Nanobody design against the antirestriction protein ArdR

A tyrosine on one strand of ArdR, a protein from Gammaproteobacteria, lay amid a site built from strands, loops and short stretches of helix. A 115-residue nanobody was edited against this surface, each variant being made from the working design, the best up to that point. All structures and binding outcomes here were computed, and none was measured.

Target sequence: MTNLSETLRTTARKWRNANQDHRGGVVLIWQGAVYGWKDSLRDASDESPGVYAVNETDHIFIAEGGDEYNGAKCWVAAVLEN

Starting nanobody: QVQLVESGGGLVQAGGSLRLSCAASGFDFDIYAMYWYRQAPGKEREWVAAIQLRRGGTEYADSVKGRFTISRDNAKNTVYLQMNSLKPEDTAVYYCYVFVDDSYWGQGTQVTVSA

In silico complex, binder last:
């Protein structure tokens, strides 16, 4: 059974393999779908609370706080069960 | 089936403008990002612009910033590329692209910019 962290990393790696002109940064994932990429983990208020960001070394972050209208308040390391 | 169909290409003089369209179907049009790429003869395909369909965030290659604008109309499932101040170097086949469960490309539309 694949856990959430493995699913996020696999999704991000598949996207990066298909999008090698967007190296580094973070792959943005919402409800299992890649919806964007940013060159760094920045500007949490651009994103909805609860979206994930996965960097090139497979670290996972989540957009936390705020609301859908104002966007999230910050990025934090995601605490995911193994 | 994911389908992407580009249109709006053509021949234009340097300094002119064109608007490309990409009609999309087969996926939820407000979840993913969509992209424009281009490929000139003998060169590798290069990324041009991106838009996040849900919140409308945009991104551009340095070579087109200030001249090109990507936009979307979610009611029409269509993404646009407004190309202004065109240069001969912009001559290429322009492709629409989306990543859903895999990469999907349109057939391309030719843009030719004469000096």
């Amino acid at each position: 059974m694949t856990n959430l962290s493995e699913t996020l990393r696999t999704t991000a790696r598949k996207w990066r393999n298909a999008n090698q002109d967007h190296r580094g940064g973070v792959v943005l994932i919402w409800q299992g779908a890649v919806y964007g990429w940013k060159d760094s983990l920045r500007d949490a208020s651009d994103e909805s609370p609860g979206v994930y960001a996965v960097n090139e070394t497979d670290h996972i972050f989540i957009a936390e706080g705020g609301d859908e209208y104002n966007g999230a308040k910050c990025w934090v390391a995601a605490v995911l069960e193994n | 089936q994911v389908q992407l169909v580009e249109s709006g290409g053509g021949l234009v003089q340097a300094g002119g403008s064109l608007r490309l369209s990409c009609a999309a179907s087969g996926f939820d049009f407000d979840i993913y990002a969509m992209y424009w790429y281009r490929q000139a003869p003998g060169k590798e395909r290069e990324w041009v612009a991106a838009i996040q369909l849900r919140r409308g965030g945009t991104e551009y290659a340095d070579s087109v910033k200030g001249r090109f604008t990507i936009s979307r109309d979610n009611a029409k499932n269509t993404v646009y590329l407004q190309m202004n101040s065109l240069k001969p170097e912009d001559t290429a086949v322009y492709y629409c692209y989306v990543f859903v469960d895999d990469s999907y490309w349109g057939q391309g539309t030719q843009v030719t910019v004469s000096a």

Residues are numbered sequentially along each chain, without an antibody numbering scheme.

Tyr32Leu with Arg54Lys gave a large predicted loss. In the starting design, Tyr32 in CDR1 rested on target Ala33, while Arg54 in CDR2 lay against target Trp30 and formed a salt bridge with Glu68. Lysine kept the charge but lacked arginine's flat, stackable tip, and leucine removed a ring. Either may explain why no reliable pose emerged.

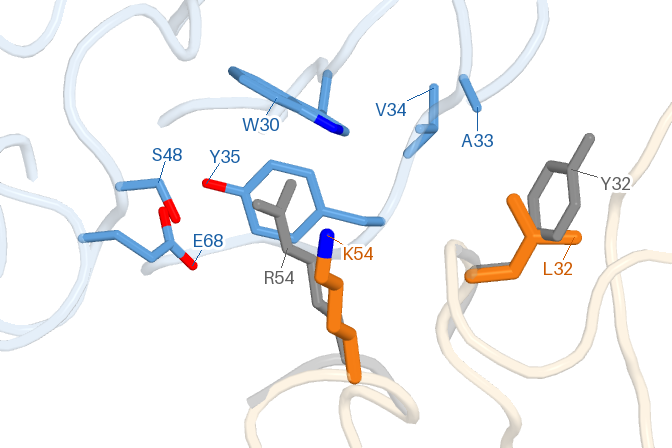
Tyr32Leu and Arg54Lys overlaid on the earlier pose near target Trp30, Ala33 and Glu68, with old side chains gray, new ones orange and target residues blue. Dashes in these pictures mark polar contacts in a single prediction; the description keeps to bonds found in a majority of the models.

Asp28Thr with Ile31Lys made a much poorer predicted binder. In CDR1, Asp28 had no stable contact and Ile31 only grazed target Ala33 and Tyr35. Such sparse contacts did not explain why the variant could not be placed with confidence.

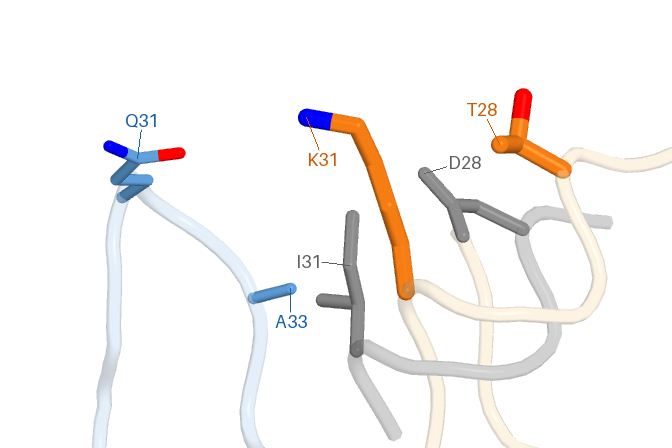
Asp28Thr and Ile31Lys beside target Gln31 and Ala33.

With Phe99Leu and Asp101Pro in CDR3, predicted affinity decreased sharply, leaving no dependable pose. Phe99 had covered Lys14, Trp15 and Ala18 on a target helix, and Asp101 had made a backbone hydrogen bond to Lys14. Leucine offered less surface, and proline may have distorted the loop.

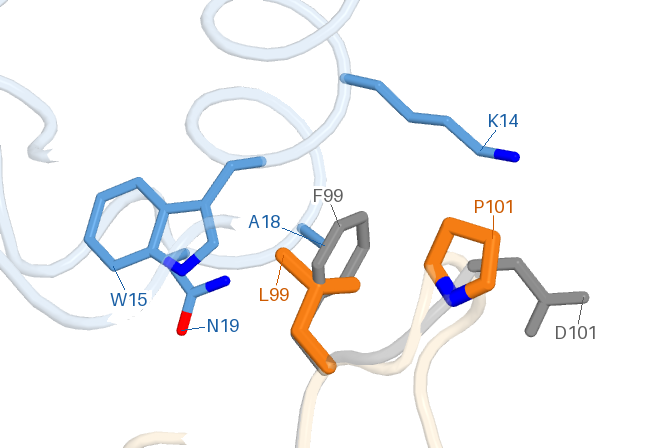
Phe99Leu and Asp101Pro overlaid on the earlier pose near target Lys14, Trp15 and Ala18.

Arg54Pro alone underperformed badly in silico, with no settled binding mode. Proline could neither pair with target Glu68 nor reach across Trp30, so this design probably depended on those contacts or on a backbone shape that proline disturbed.

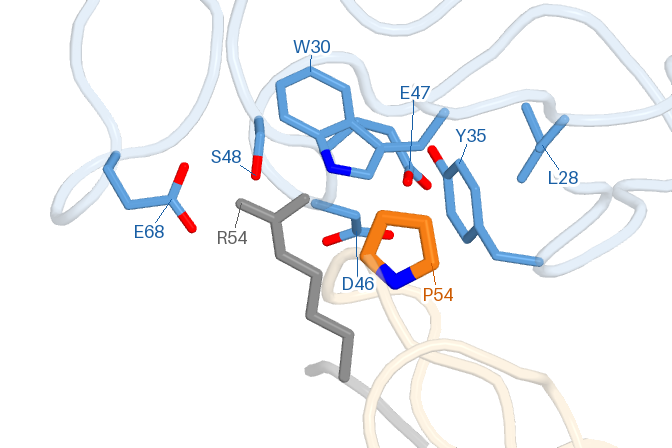
Arg54Pro overlaid on the earlier pose near target Trp30 and Glu68.

Tyr35His with Gln52Met was far less likely to bind, by the model. The binder's Tyr35 in CDR1 had only brushed target Trp15 and His22, while Gln52 in CDR2 had leaned on the target's own Tyr35. No trustworthy pose remained to show which edit was responsible.

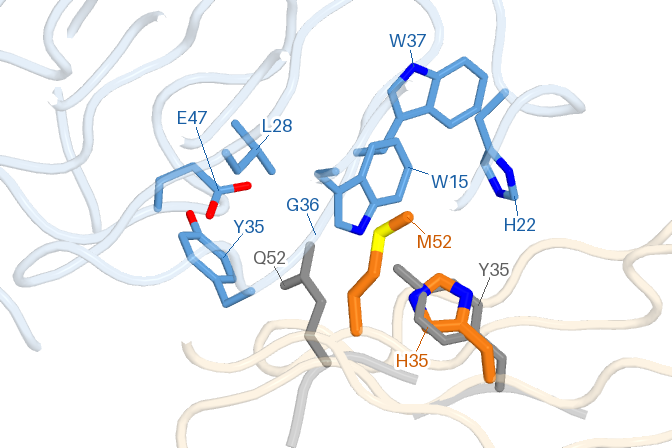
Tyr35His and Gln52Met near target Trp15, His22 and Tyr35.

Arg54Met and Arg55Asn together produced a large predicted loss and an uncertain pose. Both arginines had formed salt bridges with target Glu68, and Arg55 had also lain against Glu47 and hydrogen-bonded to the backbone of Asp46 and Glu68. Two neutral side chains presumably served this acidic patch poorly.

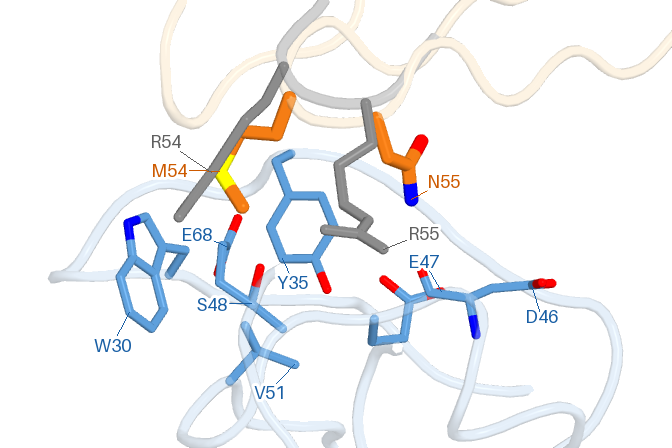
Arg54Met and Arg55Asn overlaid on the earlier pose near target Asp46, Glu47 and Glu68.

For Tyr32Met with Tyr97Gln, predicted affinity decreased steeply, and no convincing complex formed. Tyr32 had rested on target Ala33, and Tyr97 in CDR3 had both pressed against and hydrogen-bonded to target Asn19. The flexible replacements may have been poor substitutes for two rigid rings.

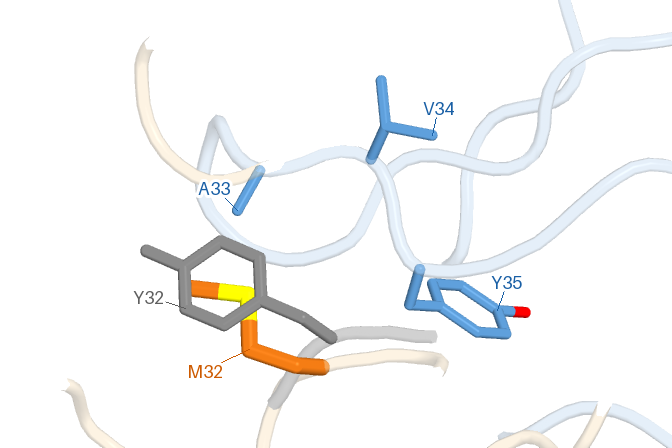
Tyr32Met near target Ala33, Val34 and Tyr35.

Tyr35Gln on its own gave a predicted gain. Where the binder's tyrosine had merely skimmed target Trp15 and His22, glutamine formed a hydrogen bond with Asn19. A slimmer side chain, able to pair amide with amide, seemed to suit this polar spot. The edit entered the working design.

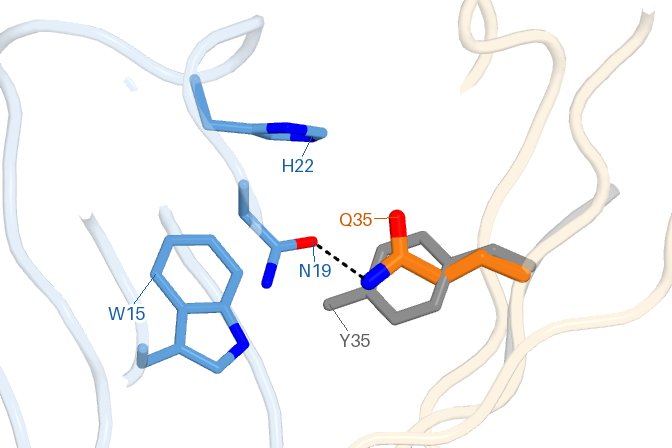
Tyr35Gln near target Trp15, Asn19 and His22.

Phe99Leu with Ser103Tyr made a far poorer predicted binder, without a credible pose. Phe99 again gave up its ring against the target helix, while Ser103 in CDR3, previously just within reach of target Ala18, became much bulkier. Lost packing or new crowding could each have been the cause.

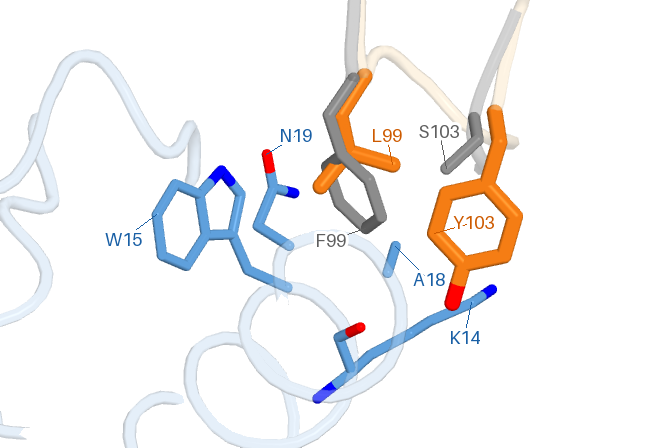
Phe99Leu and Ser103Tyr overlaid on the earlier pose near target Lys14, Trp15 and Ala18.

Gln52Trp with Arg54Pro outperformed the working design in silico. Gln52 had touched target Tyr35, whereas tryptophan spread across target Trp15, His22, Gly36 and Trp37. Pro54 made no lasting contact, giving up arginine's links to target Trp30, Ser48 and Glu68.

Nearby, binder Leu53 gained packing and a backbone-to-backbone hydrogen bond with target Tyr35, and Ile31 settled on target Ala33, while framework Tyr37 lost its contacts with target Asn19 and Asp21. Since Arg54Pro alone had been a predicted loss, the large indole plausibly compensated for it, although Gln35 was now present too. Both edits were carried forward.

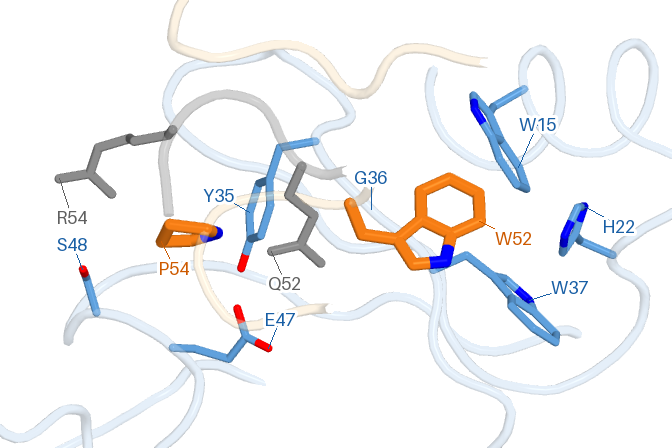
Gln52Trp and Arg54Pro near target Trp15, His22, Tyr35, Gly36 and Trp37.

Tyr97Arg with Asp101Glu was much less likely to bind, by the model, and its placement was unreliable. Arginine replaced the ring that had packed and hydrogen-bonded against target Asn19. Glutamate kept the charge of Asp101, whose bond to target Lys14 involved backbone, so the tyrosine edit seemed the likelier cause, though it was not isolated.

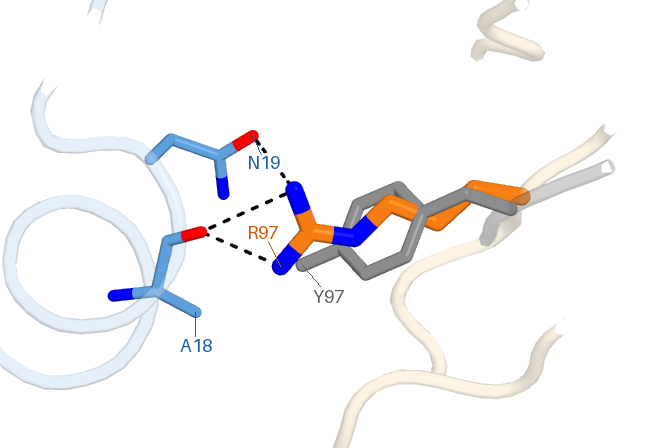
Tyr97Arg beside target Ala18 and Asn19.

Ile31Arg with Phe99Trp left predicted affinity about unchanged. Arg31 traded packing on target Ala33 for hydrogen bonds to the backbone of target Trp30 and Gln31, and Trp99 covered the same three helix residues as phenylalanine. Binder Ala33 lost contact with target Tyr35, and Asp101 and Asp102 let go of target Lys14. The changes may have cancelled out, and neither edit was kept.

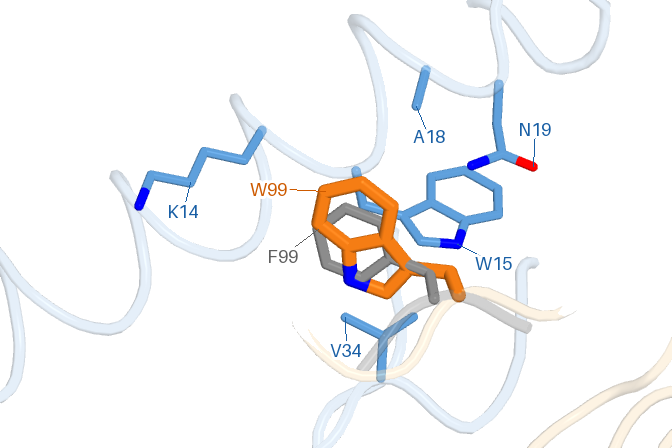
Phe99Trp near target Lys14, Trp15 and Ala18.

Ile31Val with Trp52Phe brought a large predicted loss, with no well-defined pose. Both side chains shrank, one against target Ala33 and the other against target Trp15, His22, Gly36 and Trp37. Phenylalanine may have been too small to span that patch, but valine could also have contributed.

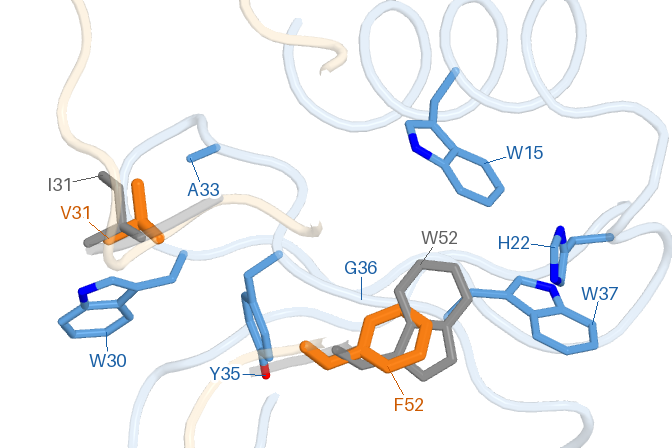
Ile31Val and Trp52Phe overlaid on the earlier pose near target Trp15, His22, Ala33 and Trp37.

With Pro54Phe and Asp102Glu, predicted affinity increased greatly. Where proline had no stable partner, phenylalanine nestled against target Trp30, Tyr35, Ser48 and Val51. Neighbouring Arg55 gained a backbone-to-backbone hydrogen bond with target Asp46, along with packing on Asn70 and a bond to its backbone.

In CDR3, Glu102 lost aspartate's contact with target Lys14, and Asp101 lost its bond to the same residue, while Trp52 slipped off target Trp15. Filling a largely hydrophobic pocket with a ring was the likeliest source of the gain, although the edits were not separated. Both joined the working design.

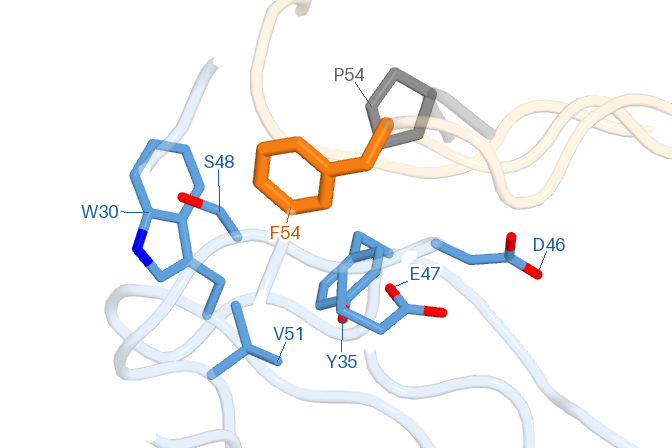
Pro54Phe among target Trp30, Tyr35, Ser48 and Val51.

Tyr32Arg with Gly56Tyr underperformed severely in silico and yielded no confident placement. Arginine put a charge where tyrosine had lain on the nonpolar target Ala33. Gly56 in CDR2 had been at the edge of contact with target Asp46, where a bulky ring may have crowded the interface or strained the loop.

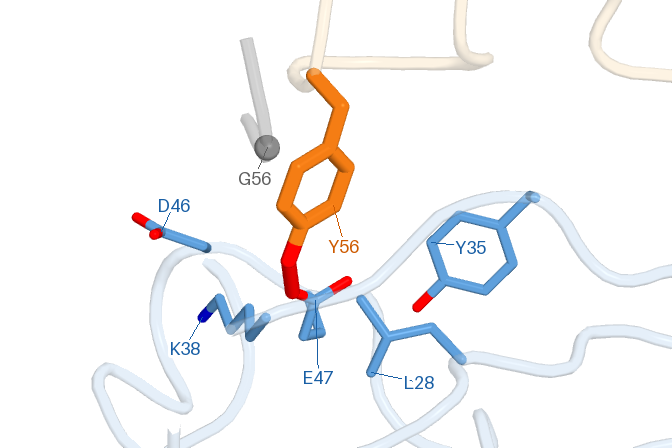
Gly56Tyr near target Tyr35, Asp46 and Glu47.

Leu53Ser with Phe99Leu was a much poorer predicted binder. Ser53 kept the backbone hydrogen bond to target Tyr35 but lost leucine's packing on it. Leu99 still touched target Lys14 and Trp15, exchanging Ala18 for Thr11. Binder Phe54 lost target Ser48 and Val51, and Arg55 lost its backbone pairing with Asp46. New bonds from binder Tyr37 to target Ala18 and Asn19, and the return of Trp52 to target Trp15, apparently did not make up for the looser CDR2.

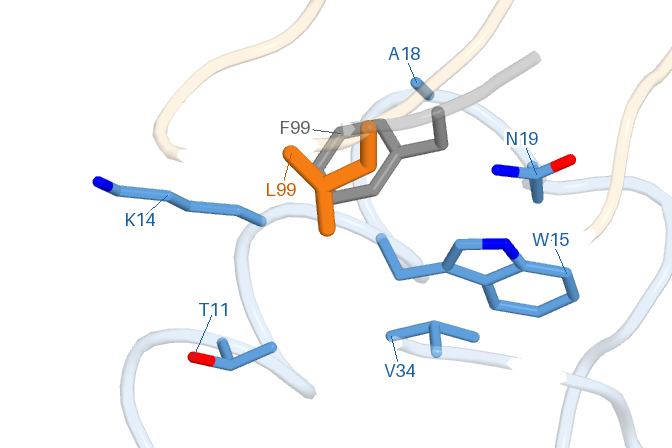
Phe99Leu near target Thr11, Lys14, Trp15 and Ala18.

The best design overall carried Tyr35Gln, Gln52Trp, Arg54Phe (by way of proline) and Asp102Glu. It was a far better predicted binder than the starting nanobody, with a confidently modelled interface.

Final nanobody: QVQLVESGGGLVQAGGSLRLSCAASGFDFDIYAMQWYRQAPGKEREWVAAIWLFRGGTEYADSVKGRFTISRDNAKNTVYLQMNSLKPEDTAVYYCYVFVDESYWGQGTQVTVSA

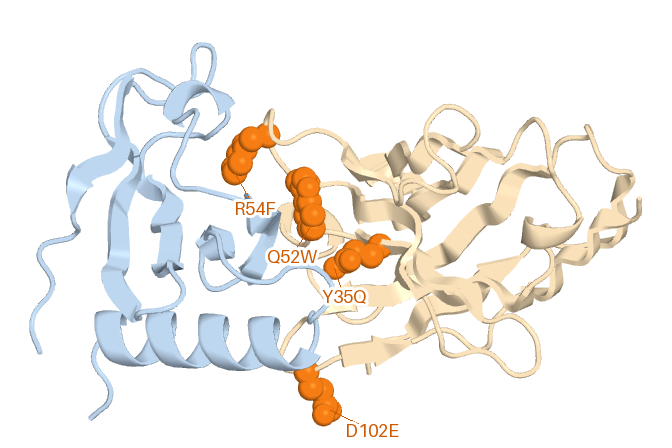
The final complex, with the target pale blue, the binder pale orange and side chains that differ from the start shown as orange spheres.

The predictions favored a CDR2 that set large, mostly nonpolar side chains around target Tyr35. That meant tryptophan at binder position 52 against target His22, Gly36 and Trp37, leucine at 53 packing on Tyr35 and pairing with its backbone, and phenylalanine at 54 in the pocket lined by Trp30, Tyr35, Ser48 and Val51. Arginine at 55 added hydrogen bonds to the backbone of target Ser45, Asp46, Tyr69 and Asn70.

Target Asn19 was best served by hydrogen-bonding partners, the binder's Gln35 and Tyr97. The helix face of Lys14, Trp15 and Ala18 suited an aromatic residue at binder position 99, phenylalanine or possibly tryptophan. Binder Ile31 and Tyr32 covered target Ala33, while framework Trp47 and CDR2 Glu59 met target His22. Neither a salt bridge to target Glu68 nor contacts from binder positions 101 and 102 were needed in the best model.

The predictions argued against replacing Tyr32 or Tyr97, putting leucine at 99, shrinking Trp52 or Leu53, removing Arg55, or adding bulk at Gly56. Each of those edits came paired with another, so they are cautions rather than isolated effects.